# Fitting a helical minibinder to a basic, aromatic site

How does a binder grip a surface where positive charges surround an aromatic ring? Arginine and lysine offer charged tips and greasy stems, tryptophan offers a flat face and a hydrogen-bond donor, and any charge that gets buried must be repaid for the water it loses. Such a site occurs on a J domain-containing protein from Eutreptiella gymnastica, of which the sequence here may be a single domain. All structures and binding outcomes below come from computation, and none has been measured.

Target: MSTRALQLAPAFLPPYLHRARAHRCLQRWPQALHDLQAALALGTADSVRFRADIELEAGYVTAEQHHRETQELLPDYPKALGLTGSCTLQVVRRTYWGLAKKFHPDRFVGATEEERQAAVARFQAVSEAYRVLSDPELRAEWEMRSSVWTPPHMRLNVVG

Starting binder, 83 residues: SPERRRRIRKRIRELKRALRENRRDLREVKREIKKLKRLLKKTKSPRMKRVLKLDIKFDKSERDEIRLAIKEIKREIRELKAQ

This is the structural model for those sequences.
């Protein structure tokens, strides 16, 4: 077996890059990163030649994964108040005080333990939503993190 | 500059709209508090009195927040008009 034949086996960079892009499109970010890391580990002349492409794709994968994980961890505060779409502070405040009265633990003194625990959880969720949505700085930060963000490298390449 | 003055006037219009909305909300919550206080005077059940007192407490808290919002809106309008 020649040294060139062994080098050609590691020169499967296009297949690795192709498969990583397919994994990224299917939102399989760990598998995409695995393929890209394997390609970088080859250390061949082809690995060096395609290094920029591999690093760019890894950047896309990492950014997409981080965005998805960040968005999935963020509470949906308007939903906690039963609000949809954009809502003004006046609507948020009016809704909060109505819900706070309805679910305040003092109204559930004679209820079952399960009902009291549900009311406490609902009251806490409503109160947290109000704390964030009623503070301009907290709301702006939450809105920035929760917005749909498309990294520049993920924008569609429009064919005219 | 003319552009800065236009932005200031637009902001003042927005604040005046918000002020009207908050004043409406204030009237509504005050009316509810007055209604609940009259009902509290007529209520004999200790349990019902406790519920009404809780509702009044929450409505007073909402009223106080609206009052603060109105104060802050008026202050911002005053500051913008002084520019």
């Amino acid at each position: 077996m020649s040294t060139r034949a062994l080098q050609l086996a590691p020169a499967f960079l296009p297949p690795y890059l192709h498969r990583a892009r397919a994994h990224r499109c299917l939102q399989r970010w760990p598998q995409a990163l695995h393929d890209l890391q394997a390609a970088l580990a080859l250390g061949t002349a082809d690995s060096v030649r395609f290094r920029a492409d591999i690093e760019l794709e890894a950047g896309y994968v990492t950014a997409e994964q981080h965005h998805r994980e960040t968005q999935e961890l963020l509470p949906d505060y308007p939903k906690a108040l039963g609000l949809t779409g954009s809502c003004t502070l006046q609507v948020v405040r009016r809704t909060y005080w109505g819900l706070a009265k309805k679910f305040h633990p003092d109204r559930f003194v004679g209820a079952t333990e399960e009902e009291r625990q549900a009311a406490v959880a609902r009251f806490q969720a409503v109160s947290e939503a109000y704390r964030v949505l009623s503070d301009p700085e907290l709301r702006a930060e939450w809105e920035m993190r929760s917005s749909v963000w498309t990294p520049p490298h993920m924008r569609l390449n429009v064919v005219g | 500059s003319p552009e800065r003055r236009r932005r200031i006037r637009k902001r003042i219009r927005e604040l005046k709209r918000a002020l009207r909305e908050n004043r409406r909300d204030l009237r509504e919550v005050k009316r509810e508090i007055k209604k609940l206080k009259r009902l509290l005077k007529k209520t004999k059940s200790p349990r019902m009195k406790r519920v009404l007192k809780l509702d009044i407490k929450f409505d007073k808290s909402e009223r106080d927040e609206i009052r603060l919002a109105i104060k802050e809106i008026k202050r911002e309008i005053r500051e913008l008009k002084a520019q």

The binder's first helix faces the target's Arg93 and Arg94, while its second runs past Trp97, Lys101 and Arg107. Every mutation is in the binder, and each round modifies the incumbent, the best design so far.

## Round 1: Glu62→Gln + Ile66→Val

What's the binding verdict on Glu62→Gln + Ile66→Val?

Result: Unfavorable, with far weaker predicted binding. In the binder's second helix, Glu62 rests on the target's Trp97 and Ile66 on its Arg93. The variant has no reliable placement on the target. Lost charge or lost bulk could be responsible, and the pair cannot tell us which.

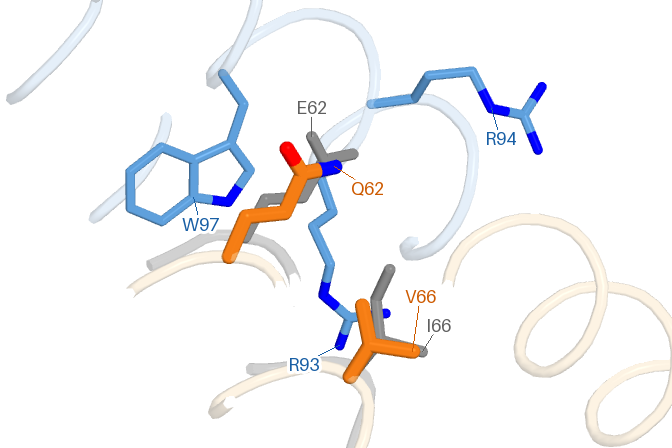
Glu62→Gln + Ile66→Val near Arg93, Arg94 and Trp97, with old side chains gray, new ones orange and target residues blue. These views use one predicted model apiece and draw its polar contacts as dashes; a bond that most other predictions lack is treated as absent in the text.

## Round 2: Phe58→Met + Ser61→Gly

Would Phe58→Met + Ser61→Gly make a stronger or a weaker candidate?

Result: Stronger, the prediction suggests, so this becomes the incumbent. Like the phenylalanine, Met58 nestles against the target's Trp97, Ala100, Lys101 and His104. One helical turn along, Gly61 only grazes Trp97, where serine packed. Flexible methionine may fit better, or glycine may make room; neither can be credited alone.

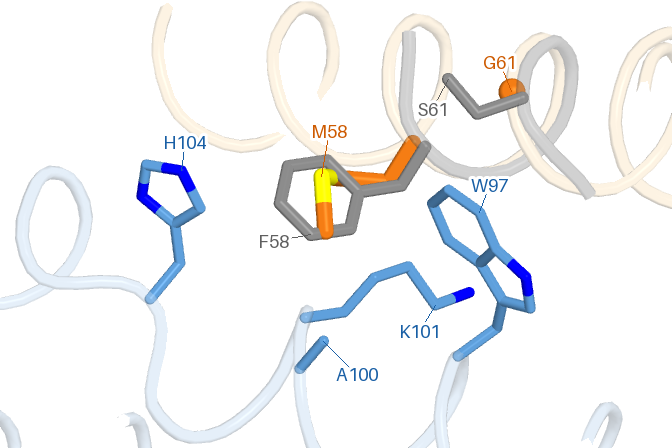
Phe58→Met + Ser61→Gly beside the target's Trp97, Ala100, Lys101 and His104.

## Round 3: Glu65→Ile

Imagine the incumbent with only Glu65→Ile. How would its affinity compare?

Result: Lower predicted affinity. Glu65, on the second helix, hydrogen-bonds to the target's Trp97 and Tyr130 and leans on the tryptophan. Isoleucine cannot accept those bonds and keeps no lasting contact. The binder also settles in a different pose, suggesting that the glutamate helps position it.

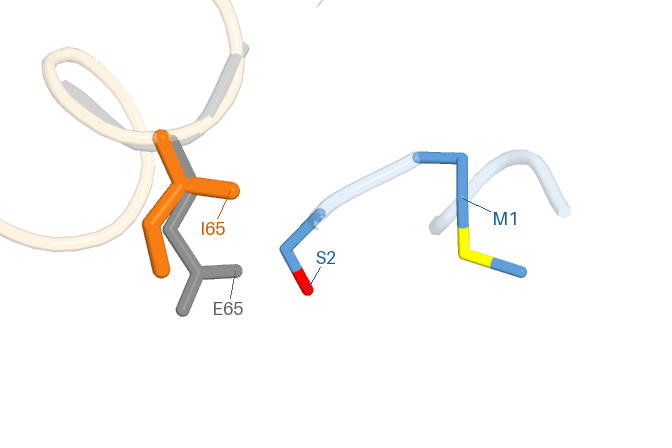
Glu65→Ile, with the old binder overlaid on the new pose, near the target's Met1 and Ser2.

## Round 4: Asp55→Glu

Verdict on Asp55→Glu?

Result: Predicted to be strongly detrimental. Asp55, on the second helix, forms a salt bridge with the target's Arg107. Glutamate keeps the charge and adds a methylene, yet no dependable complex emerges. Charge alone is apparently insufficient, and the geometry of the pairing may matter.

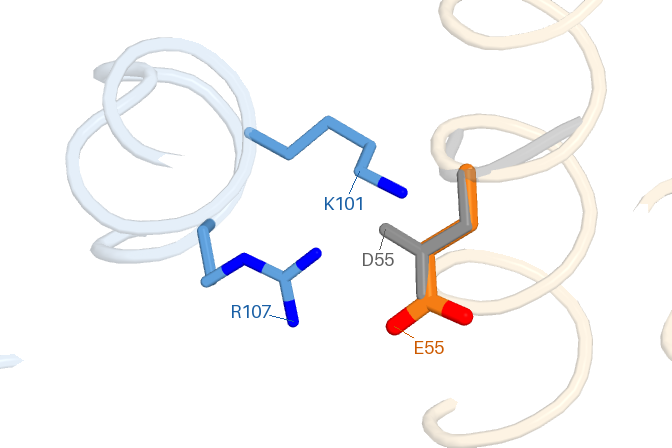
Asp55→Glu, overlaid on the earlier pose, beside the target's Lys101 and Arg107.

## Round 5: Val51→Asn

What's the binding verdict on Val51→Asn?

Result: Favorable, with stronger predicted binding, and Asn51 joins the incumbent. Both side chains merely brush the target's Arg107 from the second helix, so the contacts do not explain the gain. A polar amide might suit this charged edge better than valine does.

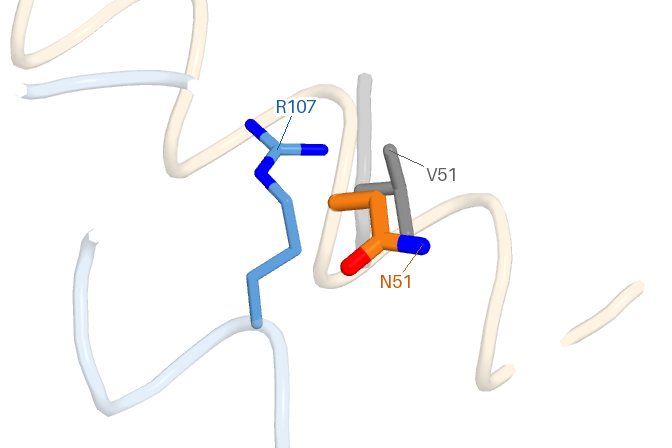
Val51→Asn beside the target's Arg107.

## Round 6: Met58→Glu

Would Met58→Glu make a stronger or a weaker candidate?

Result: Much weaker, by the prediction. Methionine sits among the target's Trp97, Ala100, Lys101 and His104, whereas the glutamate variant finds no convincing pose. Despite the nearby lysine, this spot probably calls for nonpolar packing, and a carboxylate would be costly to strip of water.

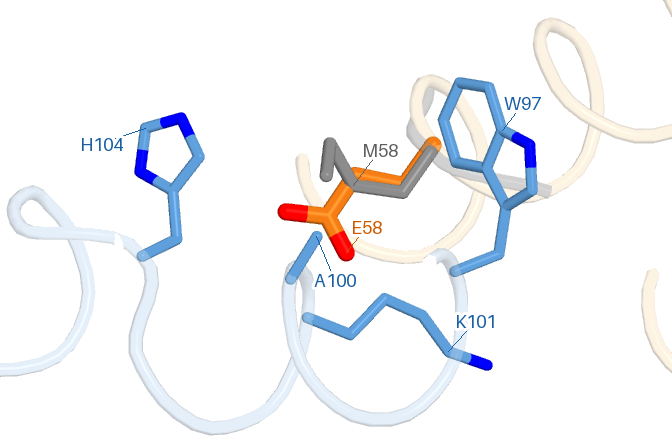
Met58→Glu, overlaid on the earlier pose, among the target's Trp97, Ala100, Lys101 and His104.

## Round 7: Asp59→Ile + Glu62→Asp

Suppose the incumbent carries Asp59→Ile + Glu62→Asp. How would its affinity compare?

Result: Far lower predicted affinity. On the second helix, Asp59 pairs with the target's Lys101 and Glu62 lies against its Trp97. Isoleucine cannot form that salt bridge, and aspartate has less reach than glutamate. Either could explain why the variant lacks a credible pose.

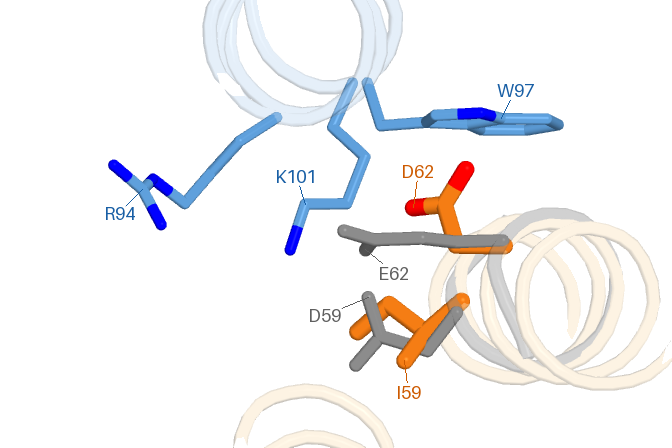
Asp59→Ile + Glu62→Asp, overlaid on the earlier pose, near the target's Arg94, Trp97 and Lys101.

## Round 8: Arg24→Asn

Verdict on Arg24→Asn?

Result: Neutral in the prediction, so the incumbent keeps Arg24. This first-helix arginine lies near the target's similarly charged Arg94, while asparagine makes no persistent contact. Removing the apparent repulsion changes little, perhaps because water already screens it.

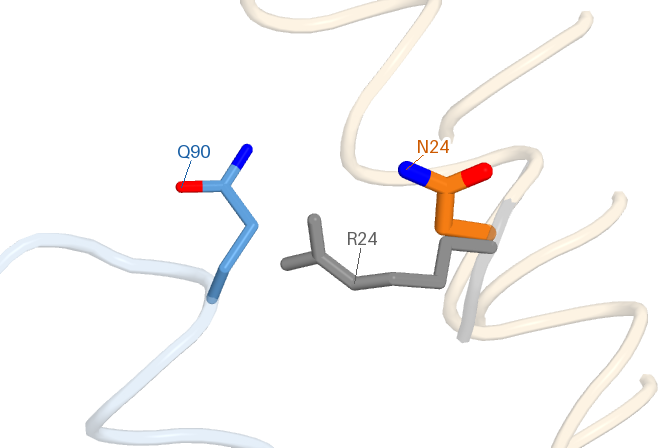
Arg24→Asn near the target's Gln90.

## Round 9: Met58→Glu + Glu62→Asp

What's the binding verdict on Met58→Glu + Glu62→Asp?

Result: Unfavorable, with much weaker binding expected. Both original side chains pack against the target's Trp97, and the variant cannot be placed with confidence. Met58→Glu has that effect by itself, so we learn only that Asp62 does not rescue it.

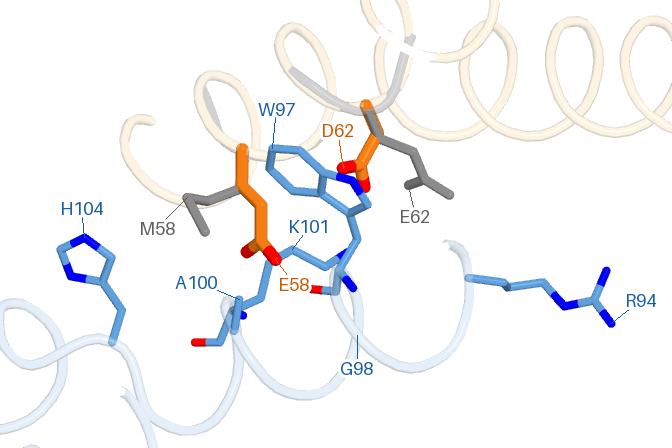
Met58→Glu + Glu62→Asp, overlaid on the earlier pose, near the target's Trp97, Ala100, Lys101 and His104.

## Round 10: Asp25→Ile + Leu54→Tyr

Would Asp25→Ile + Leu54→Tyr make a stronger or a weaker candidate?

Result: Far weaker, as modelled. In the incumbent's first helix, Asp25 hydrogen-bonds to the target's Gln90 and forms salt bridges with Arg93 and Arg94; isoleucine only packs against Arg94. In the second helix, Tyr54 keeps leucine's contact with the target's His104 but trades Arg107 for Asp106.

Elsewhere, the binder's Glu28 gains a salt bridge to Arg94, while its Asn22 and Ile66 lose Arg93. The lost Asp25 network is a plausible cause, though the tyrosine may contribute.

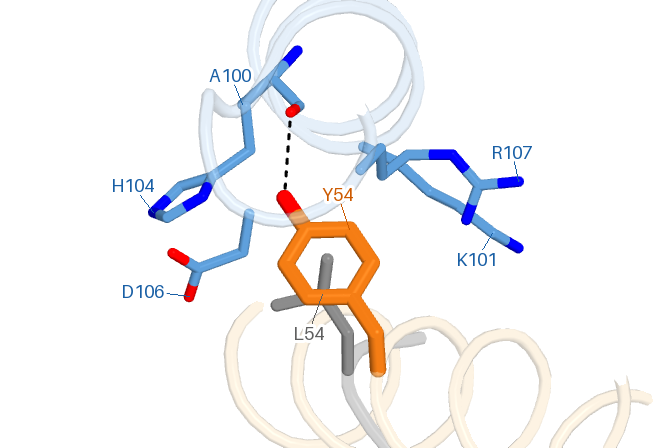
Leu54→Tyr near the target's His104, Asp106 and Arg107.

## Round 11: Leu54→Gln

Imagine changing only Leu54→Gln. How would affinity compare with the incumbent's?

Result: Much lower computed affinity. Leucine packs against the target's loop residue His104 and against Arg107, but glutamine just skims His104 and Asp106. This single mutation suggests that nonpolar packing at position 54 matters even in polar surroundings.

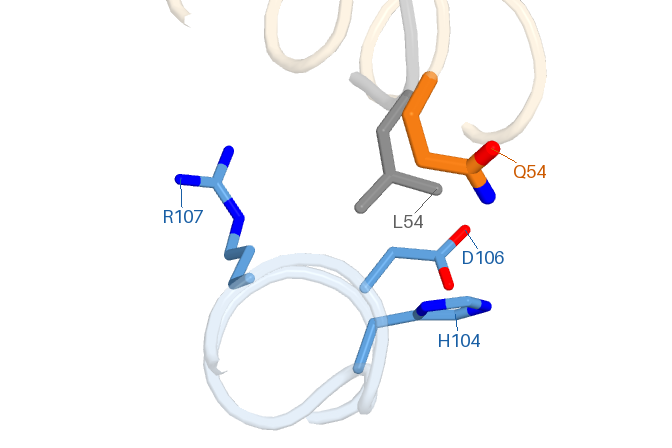
Leu54→Gln beside the target's His104, Asp106 and Arg107.

## Round 12: Asp25→Asn + Glu62→Gln

Verdict on Asp25→Asn + Glu62→Gln?

Result: Highly detrimental to predicted binding. Both mutations keep the shape and remove the charge. Asn25 loses the salt bridges to the target's Arg93 and Arg94, only grazing Gln90 and Arg94, while Gln62 still rests on Trp97. The binder's Asn22 and Ile66 also let go of Arg93. The contacts point toward position 25, but lost charge at 62 could matter too.

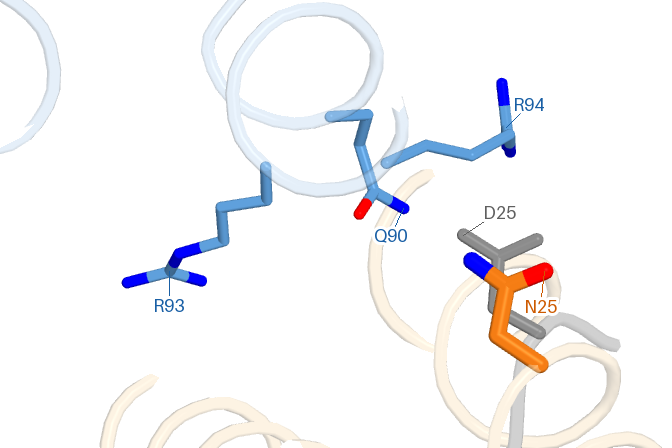
Asp25→Asn beside the target's Gln90, Arg93 and Arg94.

## Round 13: Leu54→Asp + Met58→Trp

What's the binding verdict on Leu54→Asp + Met58→Trp?

Result: Unfavorable, with far weaker modelled binding. Trp58 retains methionine's partners, reaches the target's Phe123 and hydrogen-bonds to His104. Asp54, however, holds none of leucine's contacts, and the binder's Ile66 loses the target's Arg93. Round 11 makes the loss of leucine a likely cause, leaving tryptophan's own effect unknown.

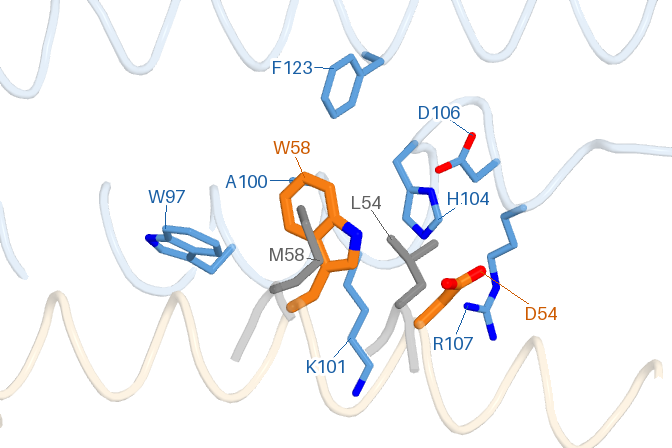
Leu54→Asp + Met58→Trp near the target's Trp97, His104, Arg107 and Phe123.

## Round 14: Asn22→Asp

Would Asn22→Asp make a stronger or a weaker candidate?

Result: Stronger, according to the prediction, and Asp22 enters the incumbent. This first-helix position upgrades a hydrogen bond with the target's Arg93 to a salt bridge, and hydrogen-bonds to Gln90 as the binder's Asp25 gives up that role. The binder's Glu21 also gains a salt bridge to Arg94. Adding charge without bulk seems to suit this arginine pair.

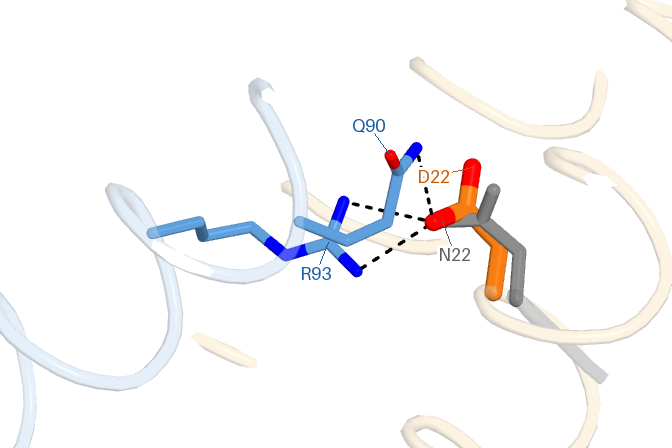
Asn22→Asp beside the target's Gln90 and Arg93.

## Round 15: Asn51→Val + Glu62→Leu

Picture the incumbent with Asn51→Val + Glu62→Leu. How would its affinity compare?

Result: Far lower expected affinity. Position 51 still just brushes the target's Arg107, and Leu62 adds Arg93 to its Trp97 contact. Meanwhile, the binder's Leu54 slips off Arg107 and its Glu65 stops packing against Trp97. The pair both reverses round 5 and removes a negative charge near basic residues, so their effects cannot be separated.

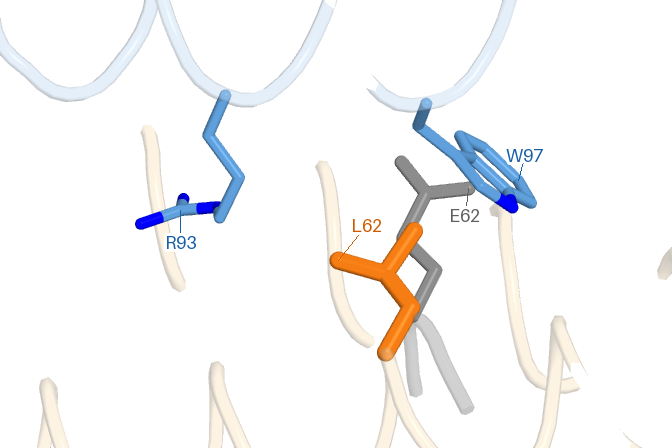
Glu62→Leu beside the target's Arg93 and Trp97.

## Round 16: Leu54→Phe

Verdict on Leu54→Phe?

Result: Detrimental in the prediction, though less so than glutamine. Phenylalanine touches the same target residues as the incumbent's leucine, namely His104, Asp106 and Arg107, but the binder's Met58 loses His104. The ring may preserve nonpolar packing while disturbing its neighbor's fit.

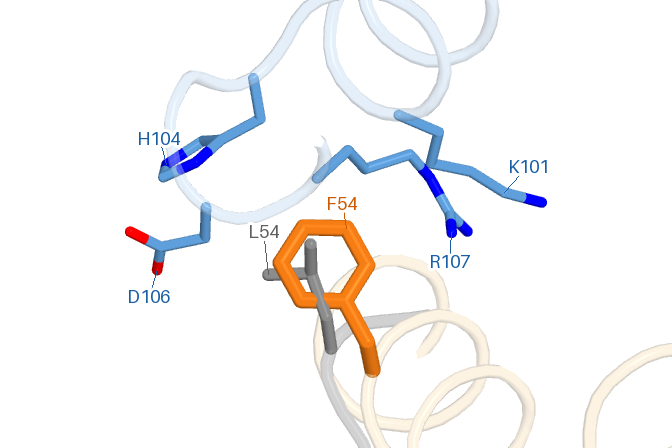
Leu54→Phe beside the target's His104, Asp106 and Arg107.

## Round 17: Asp55→Lys

What's the binding verdict on Asp55→Lys?

Result: Unfavorable, with much weaker predicted binding. Lysine replaces the salt-bridge partner of the target's Arg107 with a like charge, and no trustworthy pose results. Repulsion is plausible, but since glutamate also fares badly, the loss of aspartate's particular fit may be enough.

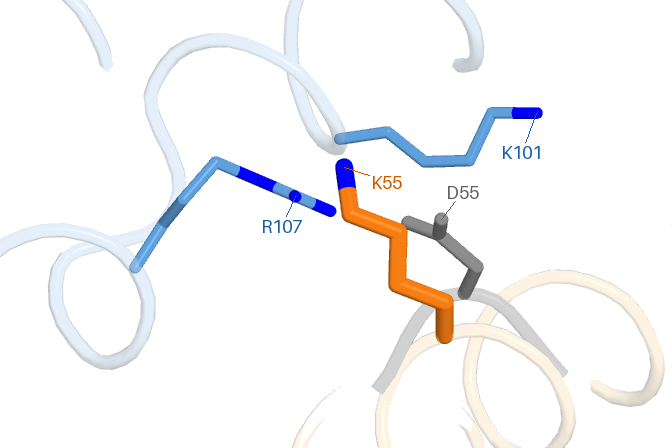
Asp55→Lys, overlaid on the earlier pose, beside the target's Lys101 and Arg107.

## Round 18: Asp55→Tyr

Would Asp55→Tyr make a stronger or a weaker candidate?

Result: Weaker, as computed, though less severely than with glutamate or lysine. Tyrosine packs against the target's Lys101 and Arg107 and hydrogen-bonds to the latter. These contacts may partly offset the missing salt bridge, but the binder's Leu54 also loses Arg107.

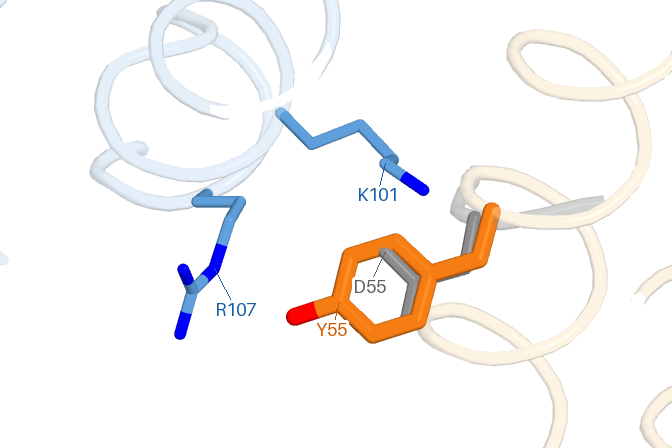
Asp55→Tyr beside the target's Lys101 and Arg107.

## The best design

The best design is the incumbent from round 14, carrying Asn22→Asp + Val51→Asn + Phe58→Met + Ser61→Gly. It is predicted to bind far better than the starting binder, with a confidently modelled interface.

Final sequence: SPERRRRIRKRIRELKRALREDRRDLREVKREIKKLKRLLKKTKSPRMKRNLKLDIKMDKGERDEIRLAIKEIKREIRELKAQ

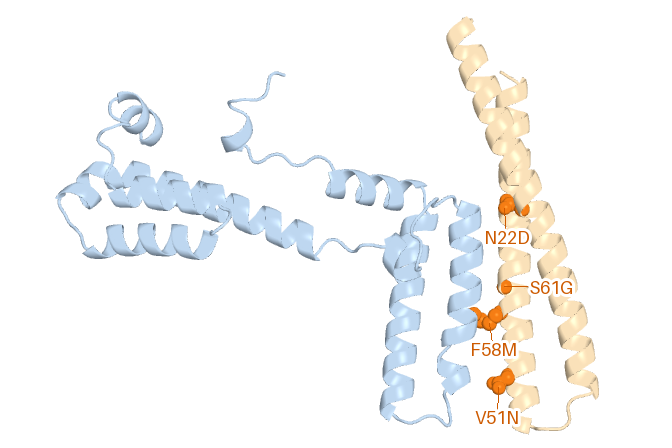
The whole final complex, with the target pale blue, the binder pale orange and side chains that differ from the start as orange spheres.

## What this target wants

The predictions favor a nonpolar center flanked by well-placed acids. On the binder's first helix, Glu21, Asp22 and Asp25 engage the target's Gln90, Arg93 and Arg94, with the clearest evidence for Asp22. On the second, Leu54 covers the target's His104 and Arg107, and Met58, favored together with Gly61, packs among Trp97, Ala100, Lys101 and His104.

Around that center, the predictions favor a short acid at binder position 55 for the target's Arg107, glutamate at 65 for Trp97 and Tyr130, and asparagine over valine at 51. The binder's Asp25, Asp59, Glu62 and Ile66 look worth keeping, although each is tested only alongside another mutation.

The predictions disfavor polar or aromatic replacements for Leu54, an acid at 58, a longer or positive side chain at 55, and isoleucine in place of Glu65. Even on this basic surface, negative charge appears to help only where it fits.